# Nanobody design against a betaproteobacterial thioredoxin

The target was a thioredoxin from Betaproteobacteria, a member of a family of small thiol–disulfide exchange proteins. The site combined a hydrophobic patch, formed where a helix meets the β-sheet, with charged residues on the adjoining strand, loops and C-terminal tail.

Target sequence: MAIGYKTMPPQPPDYGSGPAVLEFGVDWCSHCRGAQESIGQVLGGVAGLAHYRIEDGPGRPLGRAFKIKRWPTLVFLHDGREVERLVRPVGVEPIREALDKALHPPAADDKAAAAL

Starting nanobody sequence: DVQLVESGGGSVQAGGSLRLSCAASGRTLSDFRMAWFRQAPGKEREFVVAILVPLGWTSYADSVKGRFTISVDNAKDTVYLQMNSLKPEDTAVYYCAAVELGWSDEGETDYWGLGTQVTVSS

The two are predicted to dock like this:
Amino acid sequence: MAIGYKTMPPQPPDYGSGPAVLEFGVDWCSHCRGAQESIGQVLGGVAGLAHYRIEDGPGRPLGRAFKIKRWPTLVFLHDGREVERLVRPVGVEPIREALDKALHPPAADDKAAAAL
Amino acid sequence: DVQLVESGGGSVQAGGSLRLSCAASGRTLSDFRMAWFRQAPGKEREFVVAILVPLGWTSYADSVKGRFTISVDNAKDTVYLQMNSLKPEDTAVYYCAAVELGWSDEGETDYWGLGTQVTVSS
Repeated sequence: MAIGYKTMPPQPPDYGSGPAVLEFGVDWCSHCRGAQESIGQVLGGVAGLAHYRIEDGPGRPLGRAFKIKRWPTLVFLHDGREVERLVRPVGVEPIREALDKALHPPAADDKAAAAL
Repeated sequence: DVQLVESGGGSVQAGGSLRLSCAASGRTLSDFRMAWFRQAPGKEREFVVAILVPLGWTSYADSVKGRFTISVDNAKDTVYLQMNSLKPEDTAVYYCAAVELGWSDEGETDYWGLGTQVTVSS
């Protein structure tokens, strides 16, 4: 069964607000397939979480922009700012910890840290 | 290396509009999260709006929601800030900023313009 990586996520205006997860990979990647249970267990537990599976590969602009090197890579965002990333996560615990950062971003809030 | 140059500032009466531009050179905007910040005299610099360029995702400060709109022209490597219904409280120097995507906290690189003045008189 295909995981469902797509070349581009939807682009509604409100997606830059609050927590989001970009999962980069390809359907045939064994590490991607092996991670799906843990990803689904953690991310599926948050109703309405913006979770997009983005197909990566040679010449894919999003993977290039986010400097993706291995699959799967999960990029955790809050208000469009990357707060954490996981490369080939194993088990639920690292995914939970990263998700908590997207839900409750570190002290670098919109006023101070977005100065970055 | 990217260089950012803001323009479009000026003086307007309350209720008026201005459009700011931020021209980037040296790199394409699609590598960045672009933002506008502002600083009024005697105040700390504050966030106004950002756009995650390759996705088009935007985030606005509450004080400007519904009045300000960010947009990008990728062909010109230029970010715009349309400011409508301006208030005296919007008076500030406006700065364009860029943060490279995929950057870790340990080695973050950000880029800033020199700013453009916006003055809103009552």

Residues are numbered sequentially along each chain, without an antibody numbering scheme. All structures and binding outcomes here were predicted by computer, and none was measured.

In the starting model, the binder's CDR2 covered the hydrophobic patch, with L52, P54 and L55 around target L62 and F66, and W57 among target Y15, A20, L22, Y52 and L77. In CDR3, E100 formed a salt bridge with target K67. Each mutant was made from the best design so far, called the parent, and compared with it. Swaps always refer to binder residues.

## 1. T58Y

T58, in CDR2, only grazed target G16 and S17. Replacing it with tyrosine was predicted to weaken binding, so the starting design remained the parent.

Y58 lay against target P13 and D14 and hydrogen-bonded to the P13 backbone, while framework residue F37 picked up target D110. However, the neighbouring W57 lost target G16, A20 and L77. The new contacts may not have made up for unseating the tryptophan.

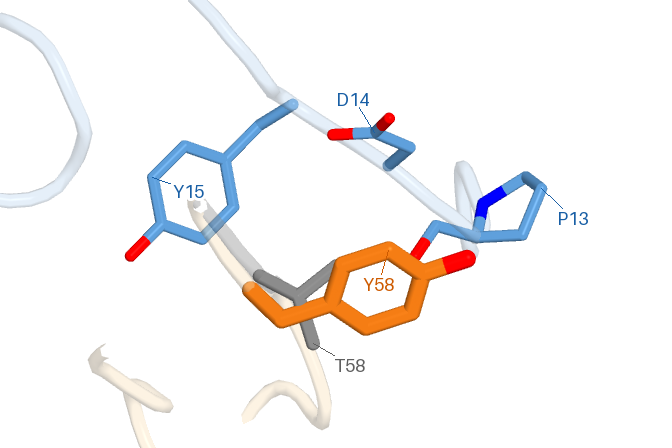
T58Y near target P13, D14 and Y15, with the old side chain in gray, the new one in orange and target residues in blue. Here and below, any dashes link polar atoms that lie close in one sampled model; a bond that most other predictions lack is treated as absent in the text.

## 2. T109P

The binder's T109, late in CDR3, had no lasting contact with the target. With proline there, the design was expected to be a stronger binder, and it became the parent.

The pose shifted, P109 rested against A112 in the target's tail, and binder T58 gained a backbone hydrogen bond with target G16. Proline restricts the backbone and may have held CDR3 in a shape that suited the site.

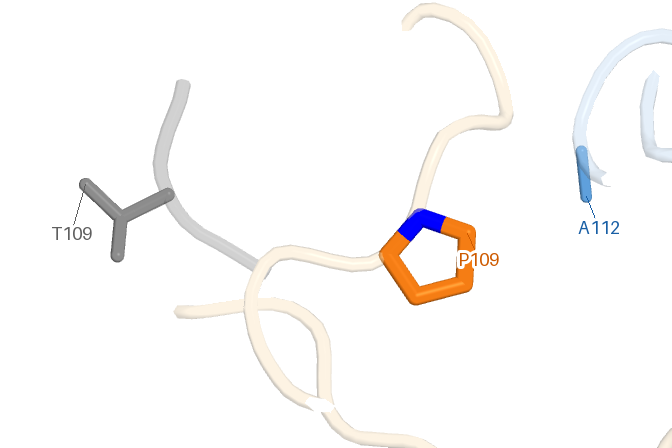
T109P beside target A112, with the old binder overlaid on the new pose.

## 3. E108R

E108 in CDR3 brushed K111 and A115 of the target's tail. Reversing its charge was predicted to stabilize the complex, and the swap was carried forward with T109P.

The contacts did not explain the gain: R108 had no steady partner, and the bond between binder T58 and target G16 disappeared. One possibility is that removing a negative charge eased repulsion from the tail's D109 and D110.

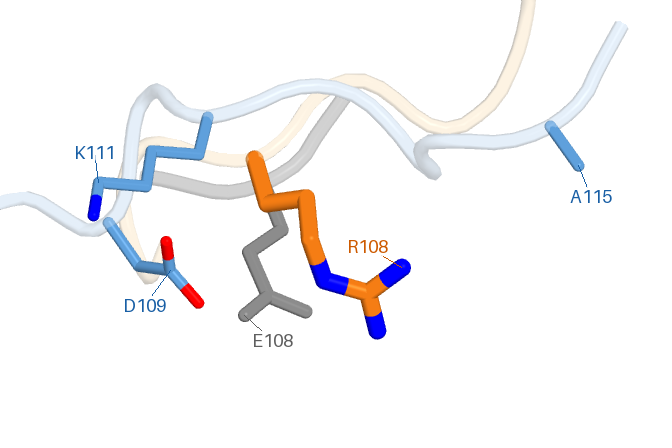
E108R with target D109, K111 and A115.

## 4. E106T

E106, also in CDR3, made only glancing contact with target R81 and D109. The threonine mutant was predicted to bind far more weakly and was dropped.

It could not be placed reliably on the target. Such light original contacts offered little explanation, although the swap may have altered how this parent's CDR3 sat against the site.

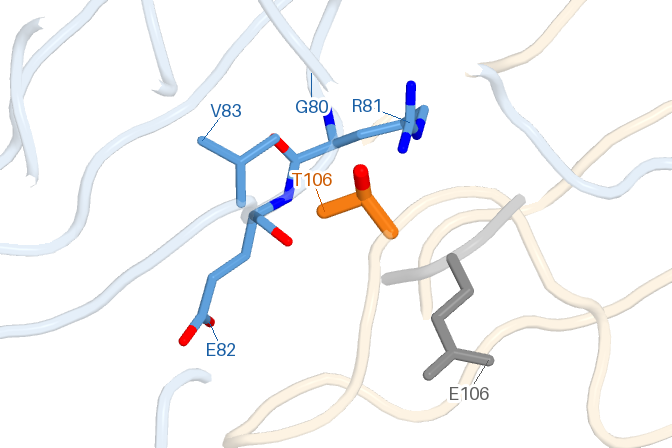
E106T overlaid on the parent's pose, near target G80, R81, E82 and V83.

## 5. W57Y/E106S/G107R

W57 nestled among target Y15, A20, L22, Y52 and L77, while E106 and G107 skimmed target R81 and D109, with G107 also near target D110. Together, the swaps were predicted to weaken binding severely, and the parent was kept.

The nanobody adopted a different pose. Y57 met target Q36, E37 and G40, S106 hydrogen-bonded to the backbone of target L49, and R107 reached target S17 and G48. A smaller, more polar ring may have filled the tryptophan's pocket poorly, but either CDR3 swap could also have contributed.

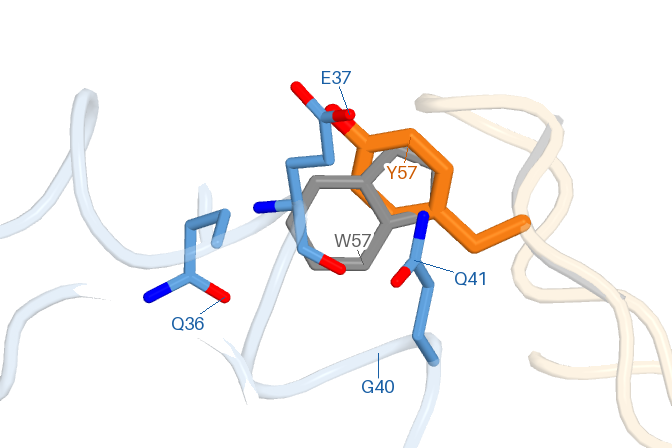
W57Y with target Q36, E37, G40 and Q41, the old binder overlaid on the new pose.

## 6. S30V/S59E/G102K

S30 in CDR1 lightly touched target A65, S59 in CDR2 leaned on target D79, and the backbone of G102 in CDR3 hydrogen-bonded to target R85. The mutant was expected to be a much weaker binder and was set aside.

No dependable binding mode emerged. E59 would have brought a negative charge toward target D79, and K102 a positive one toward target K67 and R85, while also sacrificing glycine's flexibility. These were plausible causes, but none was tested alone.

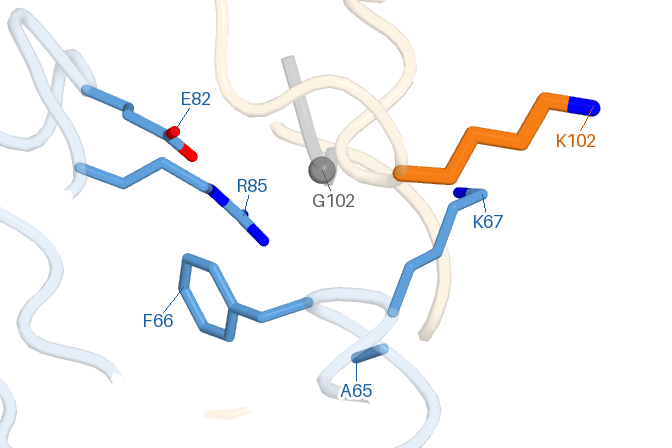
G102K overlaid on the parent's pose, with target A65, F66, K67, E82 and R85.

## 7. W103K

W103 in CDR3 had marginal contact with target K67, E82 and R85. Lysine left predicted binding about the same, and the parent did not change.

K103 stayed loosely near target E82 and R85, and binder G102 lost its hydrogen bond to R85. Neither that bond nor the large aromatic ring appeared to matter much.

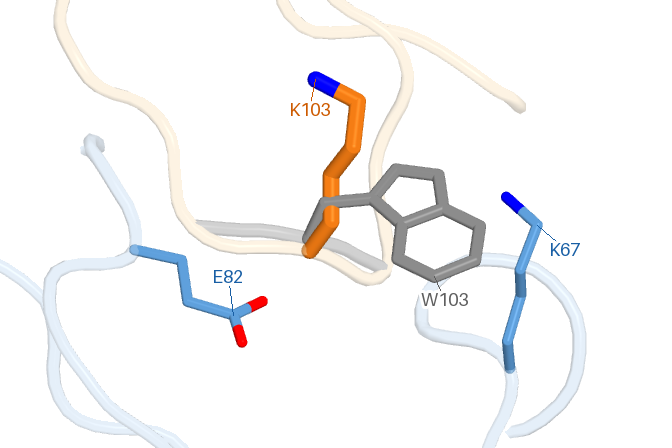
W103K beside target K67 and E82.

## 8. D105V

D105 in CDR3 lay against target R81, and its backbone hydrogen-bonded to both R81 and the backbone of target E82. Valine was predicted to destabilize the complex greatly and was not retained.

The modelled binder no longer settled in a convincing position. Although the hydrogen bonds came from the main chain, aspartate's short, acidic side chain may have supported the required loop shape and complemented R81. Valine is uncharged and branched close to the backbone.

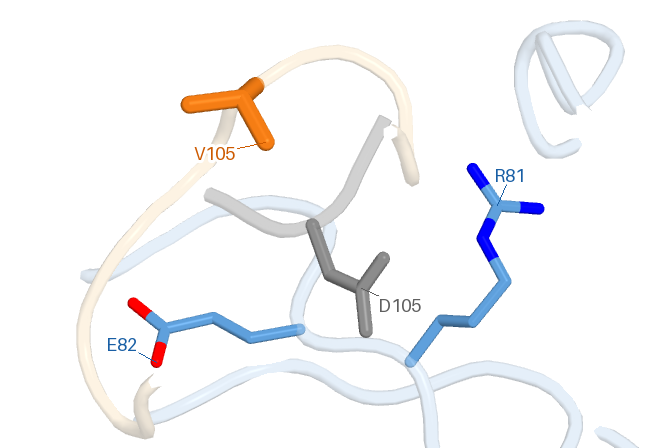
D105V overlaid on the parent's pose, next to target R81 and E82.

## 9. L52T/P54Y/D105E

In CDR2, L52 contacted target F66 and P54 contacted target A65, while D105 held target R81 and E82. A large loss of binding was predicted for the combination, so the parent stayed.

Its placement was uncertain. Threonine offered F66 less hydrophobic surface, tyrosine put a bulky ring where a compact proline had fitted, and glutamate kept the charge at 105 but extended its reach. Any of these could have been responsible.

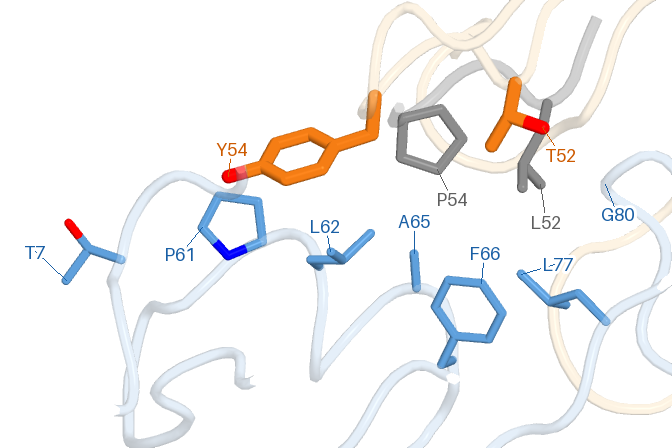
P54Y and L52T among target T7, P61, L62, A65, F66, L77 and G80.

## 10. V99E/W103K/R108E

Neither V99 nor R108 had a persistent target contact, and W103 only brushed target K67, E82 and R85. This CDR3 mutant was predicted to bind much more weakly and was discarded.

E99 formed a salt bridge with target R81, E108 met target A115, K103 had no steady partner, and binder L101 gained target F66. Meanwhile, D105 lost its hold on R81, and G102 its bond to target R85. E99 may have drawn R81 away from D105, and R108E undid an earlier gain. W103K, neutral alone, was the least likely cause.

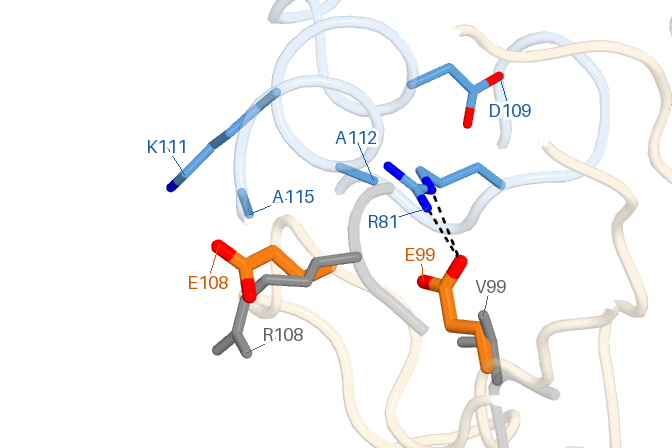
R108E and V99E with target R81, D109, K111, A112 and A115.

## 11. L101M/S104H/E106I

L101 sat against target A65, with its backbone hydrogen-bonded to target K67. S104 grazed target E82 and V83, and E106 grazed target R81 and D109. The swaps were predicted to destabilize the complex sharply, and none was kept.

No reliable pose was found. Larger or more hydrophobic residues on either side of D105 may have disturbed the loop, or methionine may have fitted less well than leucine. The mutant could not separate these effects.

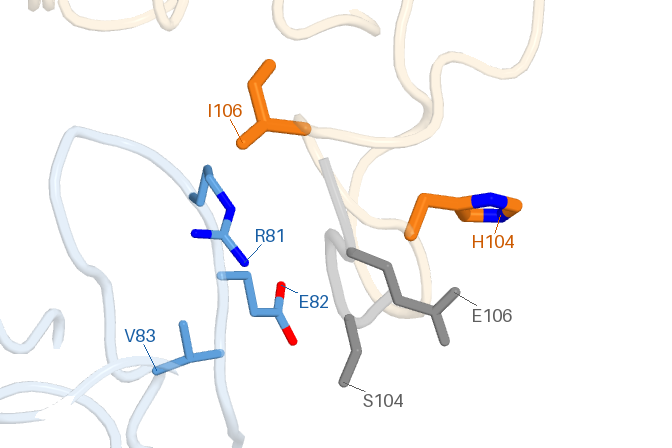
E106I and S104H overlaid on the parent's pose, near target R81, E82 and V83.

## 12. L52N/L55T/D105Q

L52 touched target F66, and L55 fitted among target P9, L22, L62 and F66, with a backbone hydrogen bond to target Q11. D105 engaged target R81 and E82. The result was expected to be a far weaker binder, leaving the parent in place.

The complex had no well-defined arrangement. Polar residues probably suited the hydrophobic patch poorly, and glutamine removed the charge beside R81, so both loops may have suffered.

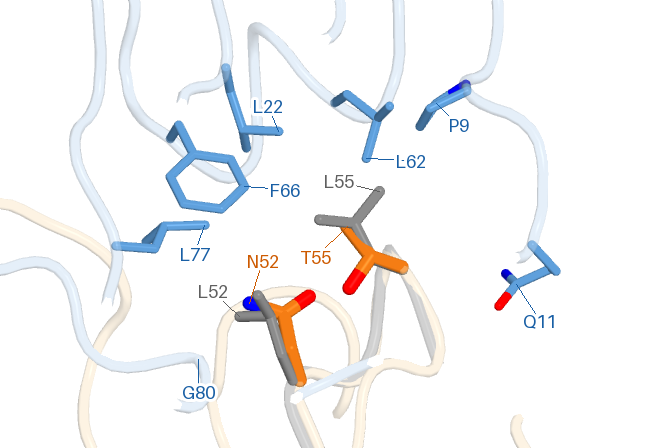
L55T and L52N overlaid on the parent's pose, among target P9, Q11, L22, L62, F66, L77 and G80.

## 13. L101F

Here L101, which contacted target A65 and bonded through its backbone to target K67, was changed alone. Phenylalanine was predicted to weaken binding drastically and was rejected.

The binder's position became unreliable despite the swap preserving hydrophobicity. This suggested that shape mattered, with the space beside the target's helix suiting leucine better than a broad, rigid ring.

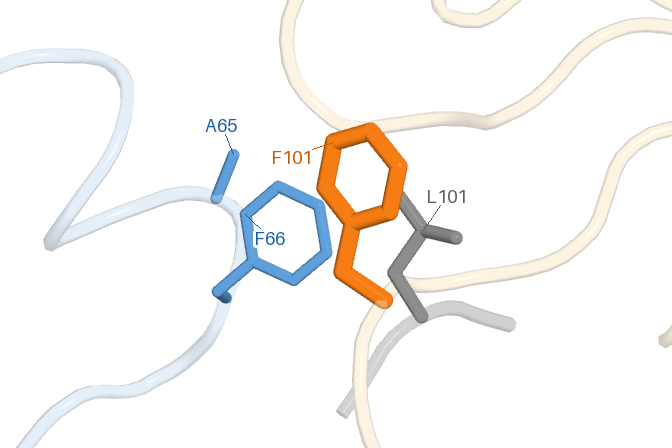
L101F beside target A65 and F66.

## 14. L55Y/S104N/E106D

L55 occupied the patch formed by target P9, L22, L62 and F66. S104 was loosely near target E82 and V83, and E106 near target R81 and D109. Much weaker binding was predicted, and the parent was retained.

The mutant lacked a trustworthy pose. Tyrosine may have been too large and polar for the leucine's niche, though the swaps flanking D105 could not be ruled out.

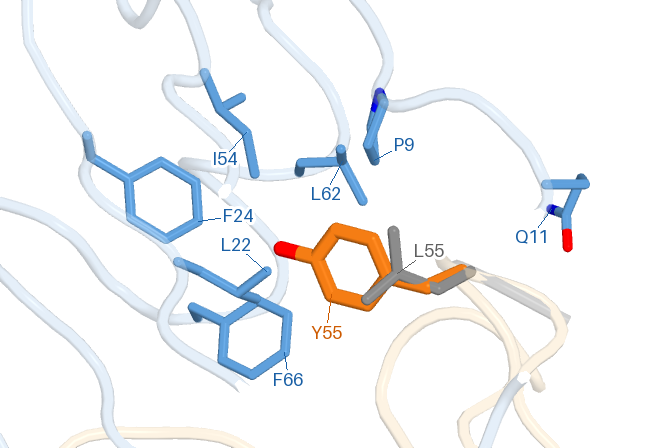
L55Y overlaid on the parent's pose, with target P9, Q11, L22, F24, I54, L62 and F66.

## 15. T58Y/W103K/E106T

All three old residues made only faint contacts: T58 with target Y15, G16 and S17, W103 with target K67, E82 and R85, and E106 with target R81 and D109. The combination was predicted to bind more tightly and became the parent.

Y58 lay against target Y15 and formed a backbone hydrogen bond with it, this time without W57 losing contacts. T106 paired backbone to backbone with target D109, which also gained a salt bridge from binder R108. K103 remained peripheral, and G102 lost its bond to target R85.

Individually, T58Y had been unfavorable in the starting design, E106T strongly unfavorable in this mutant's own parent, and W103K neutral. Their effects therefore seemed to depend on context, and no single swap could be credited.

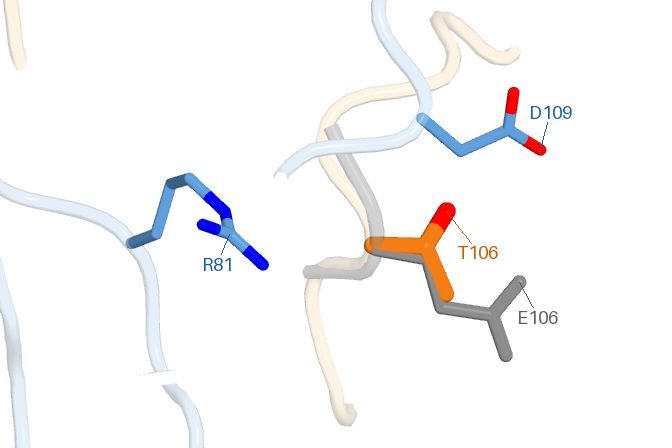
E106T with target R81 and D109.

## 16. R108Y

R108 now met target D109 through close contact, a backbone hydrogen bond and a salt bridge. With tyrosine, predicted binding was essentially unchanged, so arginine stayed.

Y108 preserved the contact and the backbone bond without the salt bridge. Taken with the glutamate results, this suggested that avoiding a negative charge at 108 mattered more than supplying a positive one.

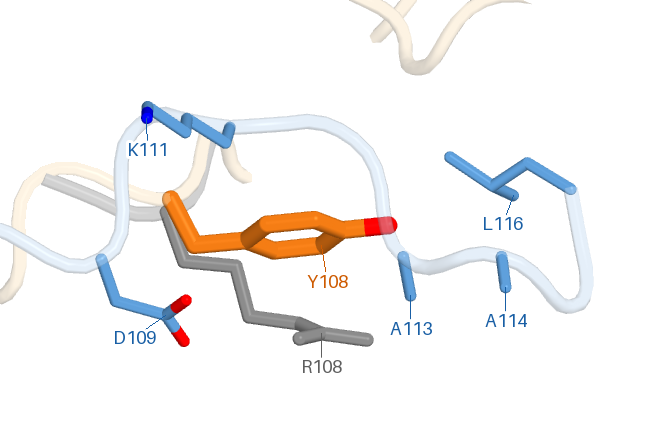
R108Y near target D109, K111, A113, A114 and L116.

## The final design

The best design was mutant 15, carrying T58Y/W103K/E106T/E108R/T109P. It was expected to be a far stronger binder than the starting nanobody, and its interface was modelled with confidence.

Final nanobody sequence: DVQLVESGGGSVQAGGSLRLSCAASGRTLSDFRMAWFRQAPGKEREFVVAILVPLGWYSYADSVKGRFTISVDNAKDTVYLQMNSLKPEDTAVYYCAAVELGKSDTGRPDYWGLGTQVTVSS

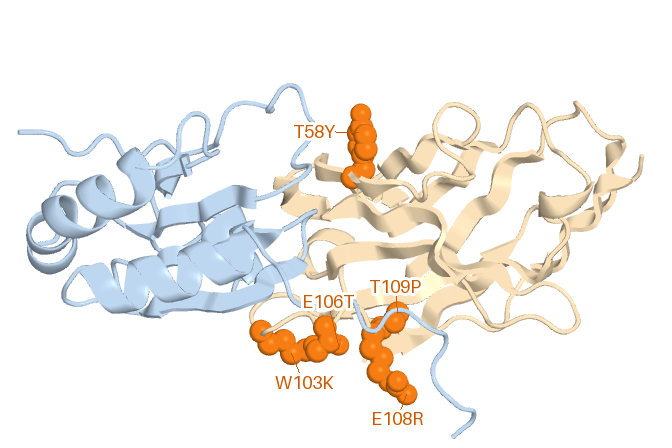
The whole final complex, with the target in pale blue, the binder in pale orange and side chains that differ from the start as orange spheres.

## What this target wants from a binder

The predictions favored a hydrophobic CDR2: L52, P54 and L55 over the target's L62, A65 and F66, and W57 in the pocket lined by target Y15, A20, Y52 and L77. Every mutant that altered these positions was predicted to bind far more weakly, though each also carried other swaps.

In CDR3, single swaps supported keeping leucine at 101, beside target A65, and aspartate at 105, against target R81 and E82. E100 kept its salt bridge to target K67 but was never varied. Toward the target's tail, the predictions favored proline at binder position 109 and a non-acidic residue such as arginine or tyrosine at 108. Position 103 accepted tryptophan or lysine. Y58 and T106, which made backbone bonds to target Y15 and D109, were favored only when introduced together with K103.

The predictions argued against an aromatic ring at 101, valine at 105 and glutamate at 108. More tentatively, they disfavored polar or oversized replacements on the hydrophobic patch, and new charges that faced like charges or competed with D105 for target R81. The final model still placed binder R27 near target K67 and binder R33 near target R81, and the effect of relieving those like-charge pairs remained untested.